RelG is a bacterial toxin, targeted here by a 124-residue nanobody. The site combined a strand near the target's N-terminus with a helical surface where charged residues bordered a hydrophobic patch.

Target sequence: MGYKVTWHETAVEDLRRLDEAGAREFVDKVDDHLSEDPLALGKPLKGIFRGLFRYRCGDYRVIYSIDRQEERLVVLTVGHGKEVYRKPG

Starting binder: QVQLVESGGGLVQAGGSLRLSCAASGRTSGIFNTGWFRQAPGKEREFVAAIELVFGSTYYADSVKGRFTISRDNAKNTVYLQMNSLKPEDTAVYYCAATRGGNIRRFRKSADYWGQGTQVTVSS

Initially, binder Phe32 and Phe55 covered the patch around target Trp7, Leu15, Ala23 and Val27. Binder Glu52, Arg105 and Asp112 formed salt bridges with target Arg24, Asp32 and Lys4, respectively. Numbering is sequential along each chain, not by an antibody scheme.

All structures and changes in binding were computed, not measured. Each variant was compared with its parent, the best design up to that point.

## Variant 1: positions 29, 102, 105

Computationally, the binder carrying p.Ser29Gly + p.Gly102Pro + p.Arg105Tyr bound less well than the parent. No reliable pose emerged. The original residues had bonded to target Glu9, Asp31 and Asp32, respectively. Proline restricts the backbone and tyrosine cannot form a salt bridge, so either may have hurt.

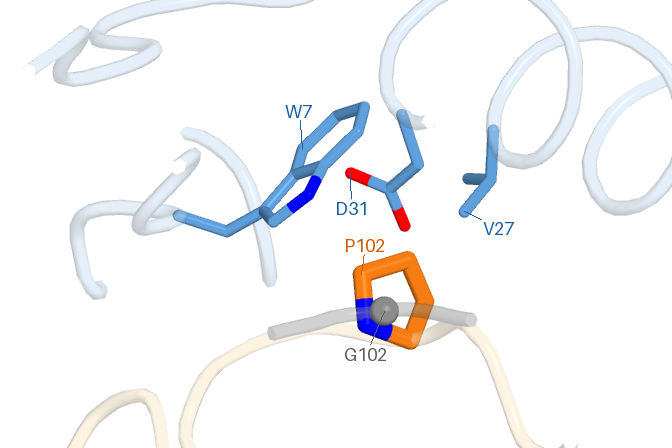
The p.Gly102Pro edit overlaid on the parent's pose, old residue gray and new orange, with target Trp7, Val27 and Asp31 blue. These views use one predicted model apiece and draw its polar contacts as dashes; a bond that most other predictions lack is treated as absent in the text.

## Variant 2: positions 55, 103, 105

Note on p.Phe55Asp + p.Asn103Lys + p.Arg105Asn: predicted binding went down. The complex could not be modelled confidently. Plausible costs were an acid replacing the ring that lay against target Ala23 and Val27, and the loss of the charge paired with target Asp32.

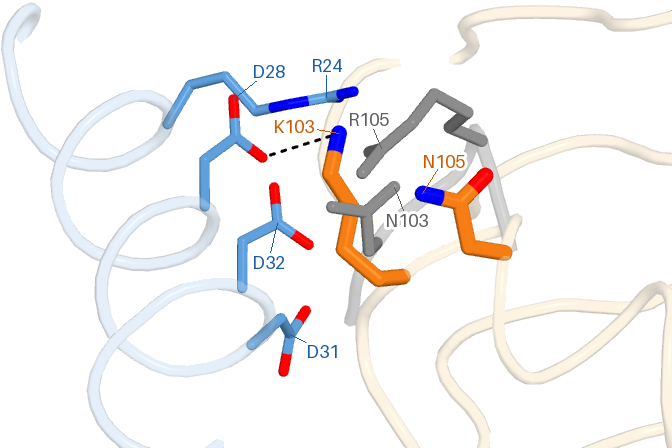
Edits p.Asn103Lys + p.Arg105Asn with target Asp28, Asp31 and Asp32.

## Variant 3: positions 30, 53, 59

Bottom line on p.Gly30Asn + p.Leu53Ile + p.Tyr59Leu: poorer predicted binding. All three original residues had only grazed the target, and the new pose was uncertain, so contacts did not explain the drop.

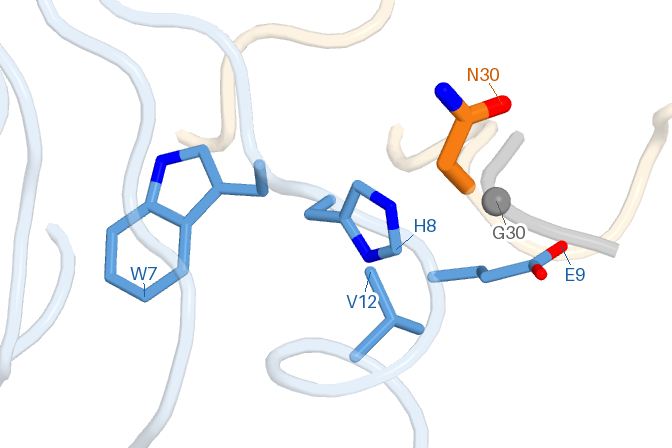
Edit p.Gly30Asn with target Trp7, Glu9 and Val12.

## Variant 4: position 100

Computationally, the binder carrying p.Arg100Ser bound comparably to the parent, which was retained. Serine still rested against target Thr6 but traded a backbone hydrogen bond with target Trp7 for a bond to the backbone of target Val5. Binder Leu53 and Val54 gained contacts with target Arg16 and Val12. Arginine's long, charged side chain appeared dispensable.

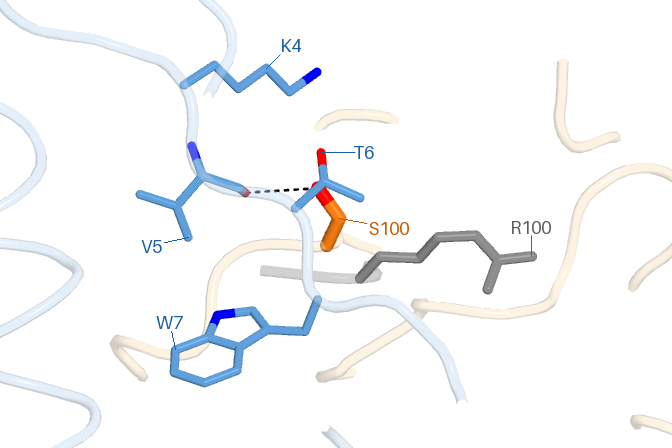
Edit p.Arg100Ser with target Val5, Thr6 and Trp7.

## Variant 5: position 103

Note on p.Asn103Leu: modelled binding fell. Asparagine had lain against target Asp31, bonded to it through the backbone, and hydrogen-bonded to target Asp32. Leucine gave no dependable pose, probably because a nonpolar side chain suited these acids poorly.

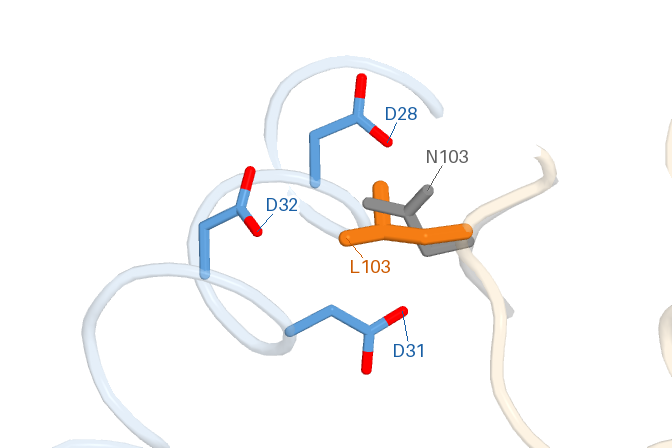
Edit p.Asn103Leu with target Asp28, Asp31 and Asp32.

## Variant 6: positions 32, 52, 112

Bottom line on p.Phe32Tyr + p.Glu52Thr + p.Asp112Leu: weaker predicted binding. The pose was unresolved. The edits removed the acids paired with target Arg24 and Lys4 and added a hydroxyl to a ring in hydrophobic surroundings. Any of these could have contributed.

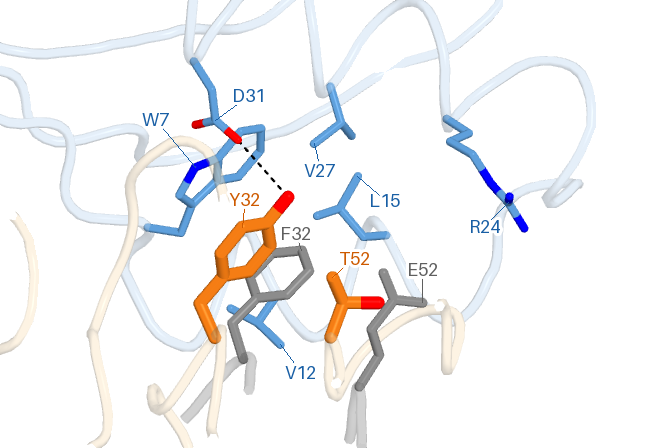
Edits p.Phe32Tyr + p.Glu52Thr with target Trp7, Leu15, Arg24 and Val27.

## Variant 7: positions 29, 30, 112

Computationally, p.Ser29Asn + p.Gly30Thr + p.Asp112Glu compared unfavorably with the parent. Binder Ser29 had bonded to target Glu9, and binder Asp112 to target Lys4. Their replacements kept similar chemistry, but all three residues grew. Crowding was possible, though no trustworthy pose showed it.

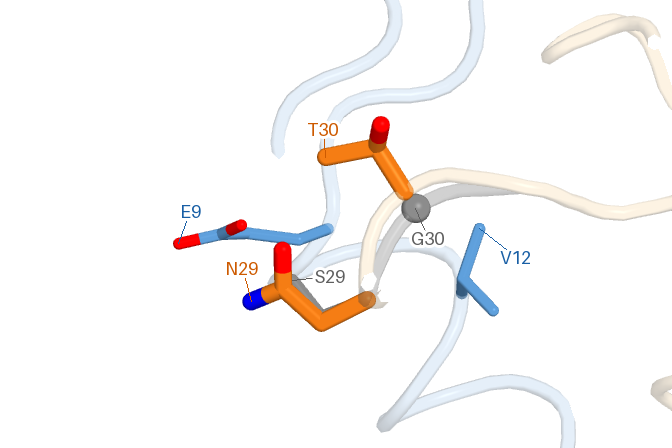
Edits p.Ser29Asn + p.Gly30Thr overlaid on the parent's pose, with target Glu9 and Val12.

## Variant 8: positions 30, 32, 101

Note on p.Gly30Ala + p.Phe32Val + p.Gly101Arg: predicted binding declined. The binder could not be placed reliably. Valine may have underfilled phenylalanine's space against target Trp7, Leu15 and Val27, while arginine may have crowded the target strand.

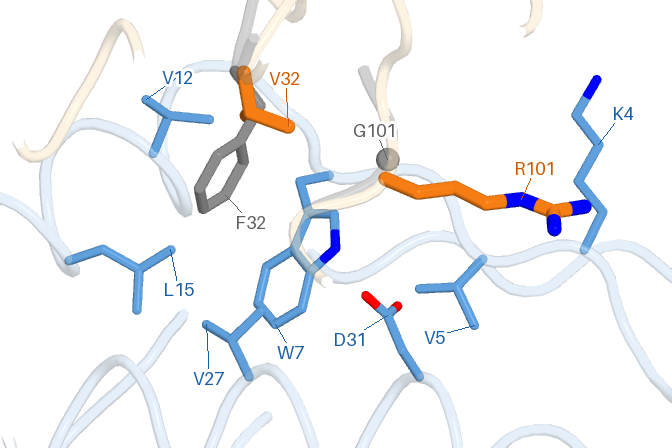
Edits p.Phe32Val + p.Gly101Arg with target Val5, Trp7, Leu15 and Val27.

## Variant 9: position 54

Bottom line on p.Val54Gln: poorer modelled binding. Valine had lightly touched target Val12, Leu15 and Arg16, whereas glutamine yielded no clear pose. This largely nonpolar edge seemed to prefer a compact hydrophobic residue.

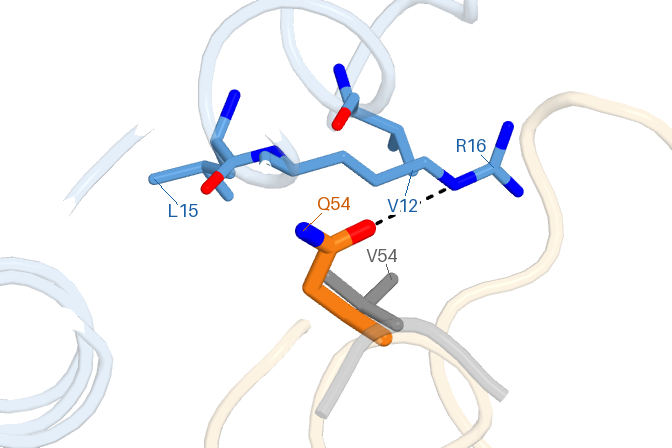
Edit p.Val54Gln with target Val12, Leu15 and Arg16.

## Variant 10: position 102

Computationally, the binder carrying p.Gly102Ser bound far better than the parent and replaced it. Glycine had offered a backbone hydrogen bond to target Asp31. Serine hydrogen-bonded to target Trp7 and Asp31, nestled against that tryptophan, and paired backbones with target Val5. Its small hydroxyl-bearing side chain probably suited this junction of strand and helix.

Elsewhere, binder Arg106 gained contacts with target Gly2 and Lys4. Binder Asn103 lost its hold on target Asp31 and Asp32, a cost apparently outweighed.

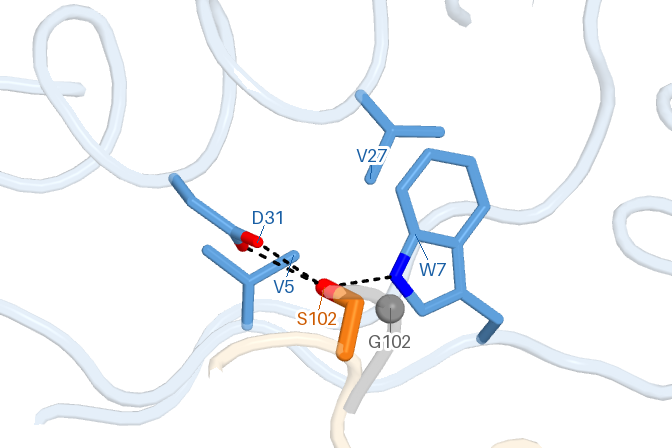
Edit p.Gly102Ser with target Val5, Trp7 and Asp31.

## Variant 11: position 112

Note on p.Asp112Gly: predicted binding dropped below the new parent's. The salt bridge with target Lys4 disappeared, and glycine made no lasting contact. Because this edit came alone, it suggested that the charge pair mattered.

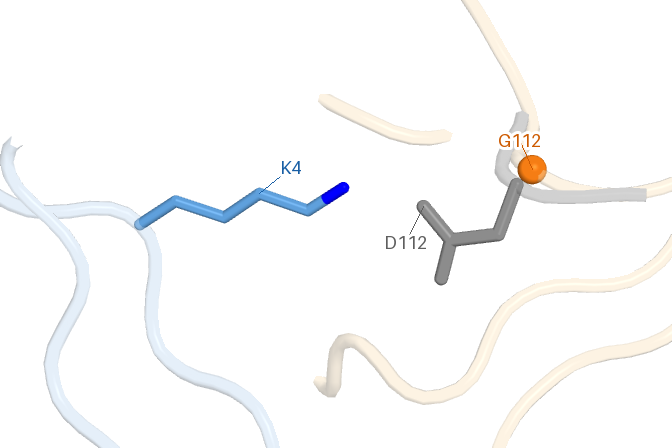
Edit p.Asp112Gly with target Lys4.

## Variant 12: position 53

Bottom line on p.Leu53Val: predicted binding was essentially unaffected, and the parent stayed. Both residues merely brushed target Arg16, so shortening the side chain probably cost little. Binder Arg105 gained contact with target Met1 without evident benefit.

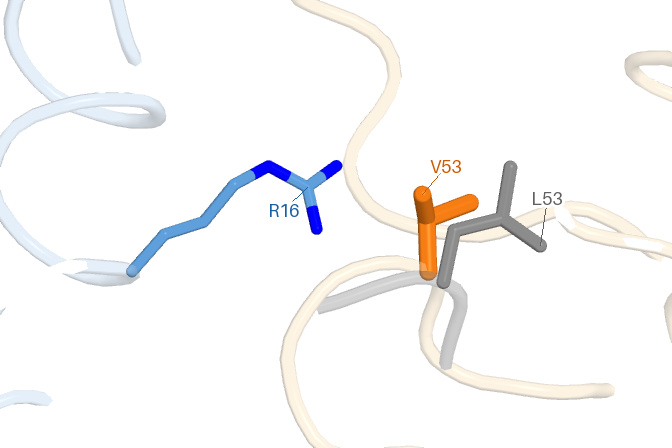
Edit p.Leu53Val with target Arg16.

## Variant 13: positions 55, 103, 112

Computationally, the binder carrying p.Phe55Leu + p.Asn103Gly + p.Asp112Lys bound far worse than the parent. No convincing pose remained. Lysine likely turned attraction to target Lys4 into repulsion, and leucine offered the target helix less surface than phenylalanine. Binder Asn103 had by now only skimmed target Asp31.

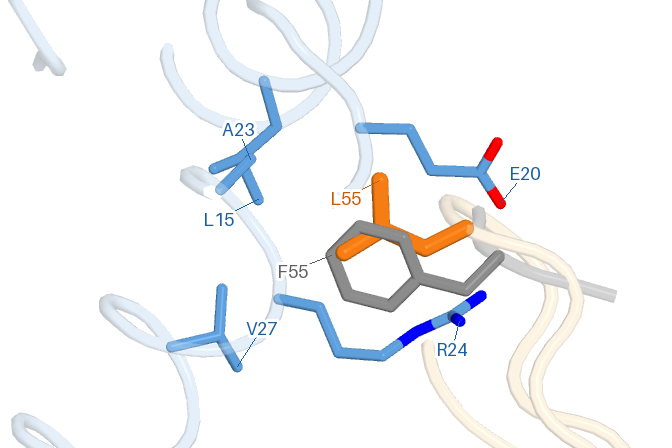
Edit p.Phe55Leu with target Glu20, Ala23, Arg24 and Val27.

## Variant 14: positions 99, 100, 106

Note on p.Thr99Val + p.Arg100Pro + p.Arg106Ser: predicted binding fell sharply. Position 100 lost its backbone bond with target Trp7, perhaps because proline is rigid and lacks an amide hydrogen. Binder Val99 made no stable contact, and Ser106 lost arginine's contacts with target Gly2 and Lys4. The pose shifted, and unedited residues lost contacts with target Val5, Glu9 and Val27.

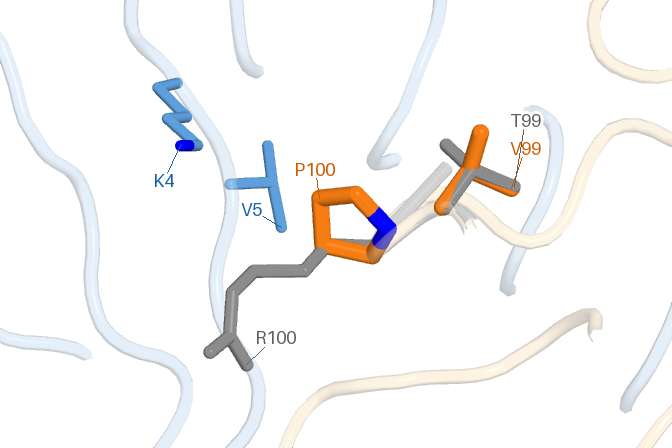
Edits p.Thr99Val + p.Arg100Pro, with the parent overlaid on the new pose beside target Lys4 and Val5.

## Variant 15: positions 101, 102, 106

Bottom line on p.Gly101Ser + p.Ser102Asp + p.Arg106Lys: much poorer predicted binding. The binder's placement was uncertain. Aspartate may have repelled target Asp31, serine's former partner, while lysine may not have reproduced arginine's bond to the backbone of target Gly2.

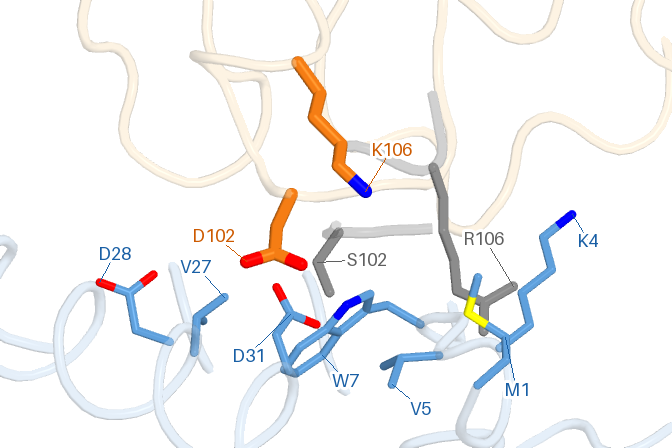
Edits p.Ser102Asp + p.Arg106Lys with target Lys4, Trp7 and Asp31.

## Variant 16: positions 29, 105, 112

Computationally, p.Ser29Tyr + p.Arg105Lys + p.Asp112Thr compared very unfavorably with the parent. Tyrosine exchanged a hydrogen bond with target Glu9 for packing against target Glu9 and Glu13. The salt bridges with target Asp32 and Lys4 both vanished, a likely cost. Lysine kept arginine's charge but not its contact.

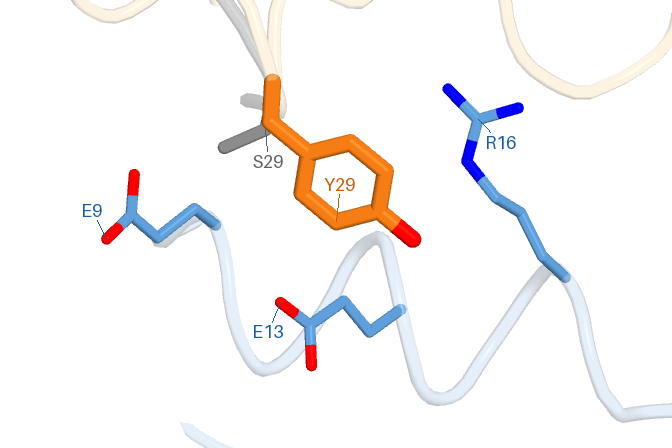
Edit p.Ser29Tyr with target Glu9, Glu13 and Arg16.

## Variant 17: positions 55, 105, 109

Note on p.Phe55Ile + p.Arg105Pro + p.Lys109Arg: modelled binding went down. Isoleucine still met target Ala23, Arg24 and Val27 but no longer Glu20, and proline gave up the bridge to target Asp32. These losses probably outweighed binder Arg109's faint contact with target Met1 and binder Val54's new packing against target Arg16.

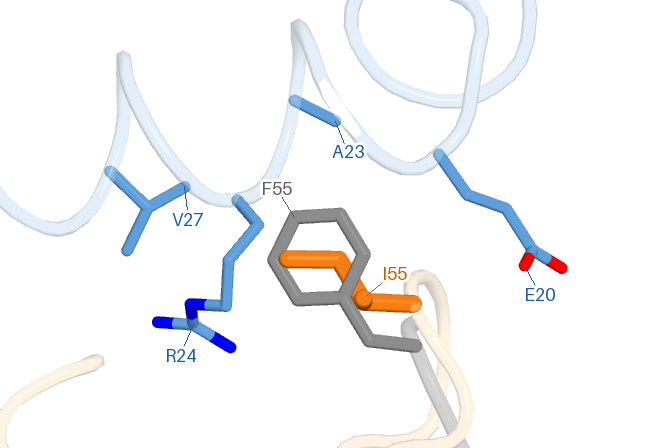
Edit p.Phe55Ile with target Glu20, Ala23, Arg24 and Val27.

## Variant 18: positions 29, 99, 100

Bottom line on p.Ser29Gly + p.Thr99Asp + p.Arg100Ser: improved predicted binding, and all three edits were kept. Aspartate formed a salt bridge with target Lys4, which threonine had only grazed. Binder Ser100 preserved the backbone bond with target Trp7, while binder Gly29 gave up the bond to target Glu9. Binder Asp112 gained a bridge to target Arg72, and binder Asn103 settled against target Asp31. The added charge pairs were a plausible cause, but no edit could be credited alone.

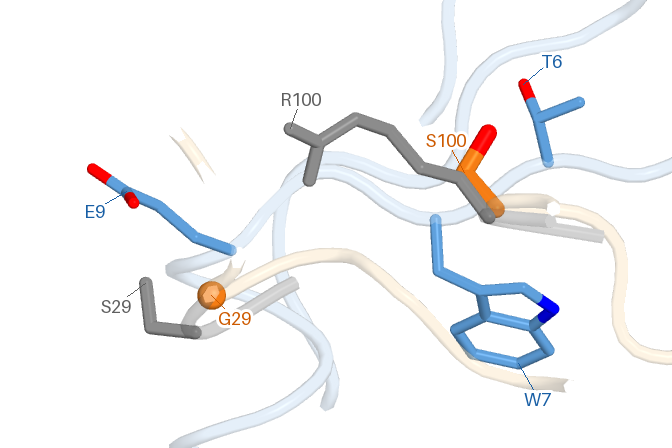
Edits p.Ser29Gly + p.Arg100Ser with target Thr6, Trp7 and Glu9.

## The resulting design

The best design carried p.Ser29Gly + p.Thr99Asp + p.Arg100Ser + p.Gly102Ser and was predicted to bind far better than the starting binder, with a confidently modelled interface.

Final sequence: QVQLVESGGGLVQAGGSLRLSCAASGRTGGIFNTGWFRQAPGKEREFVAAIELVFGSTYYADSVKGRFTISRDNAKNTVYLQMNSLKPEDTAVYYCAADSGSNIRRFRKSADYWGQGTQVTVSS

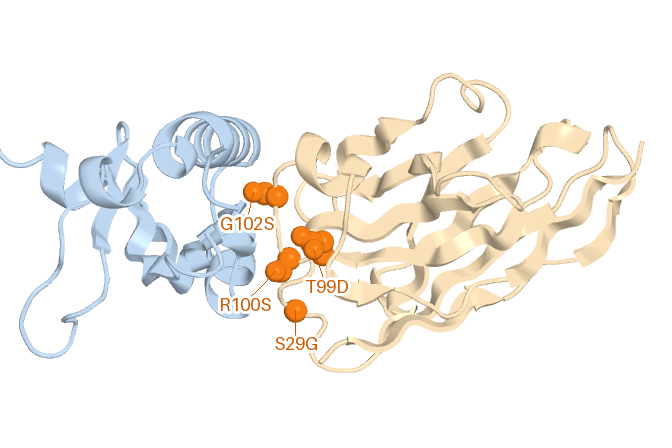
The whole final complex, target pale blue and binder pale orange, with side chains that differ from the start as orange spheres.

The predictions favored a hydrophobic center, with binder Phe32 against target Trp7, Leu15 and Val27, binder Phe55 along the target helix from Glu20 to Val27, and compact binder Val54 against target Leu15. The clearest single gain came from serine at binder position 102, linking target Trp7 and Asp31. Position 100 accepted arginine or serine, apparently relying more on its backbone than its side chain.

Around this center, the predictions favored complementary charges. Binder Glu52 faced target Arg24, and binder Asp99 and Asp112 faced target Lys4, with Asp112 also reaching target Arg72. Binder Arg27 and Arg105 paired with target Glu9 and Asp32, while binder Arg106 held the target's N-terminal segment.

Single edits argued against glutamine at binder position 54, leucine at 103 and glycine at 112. Less directly, combined edits suggested avoiding proline at 100, 102 or 105, an acid at 102, replacement of either interface phenylalanine, and loss of the salt bridges.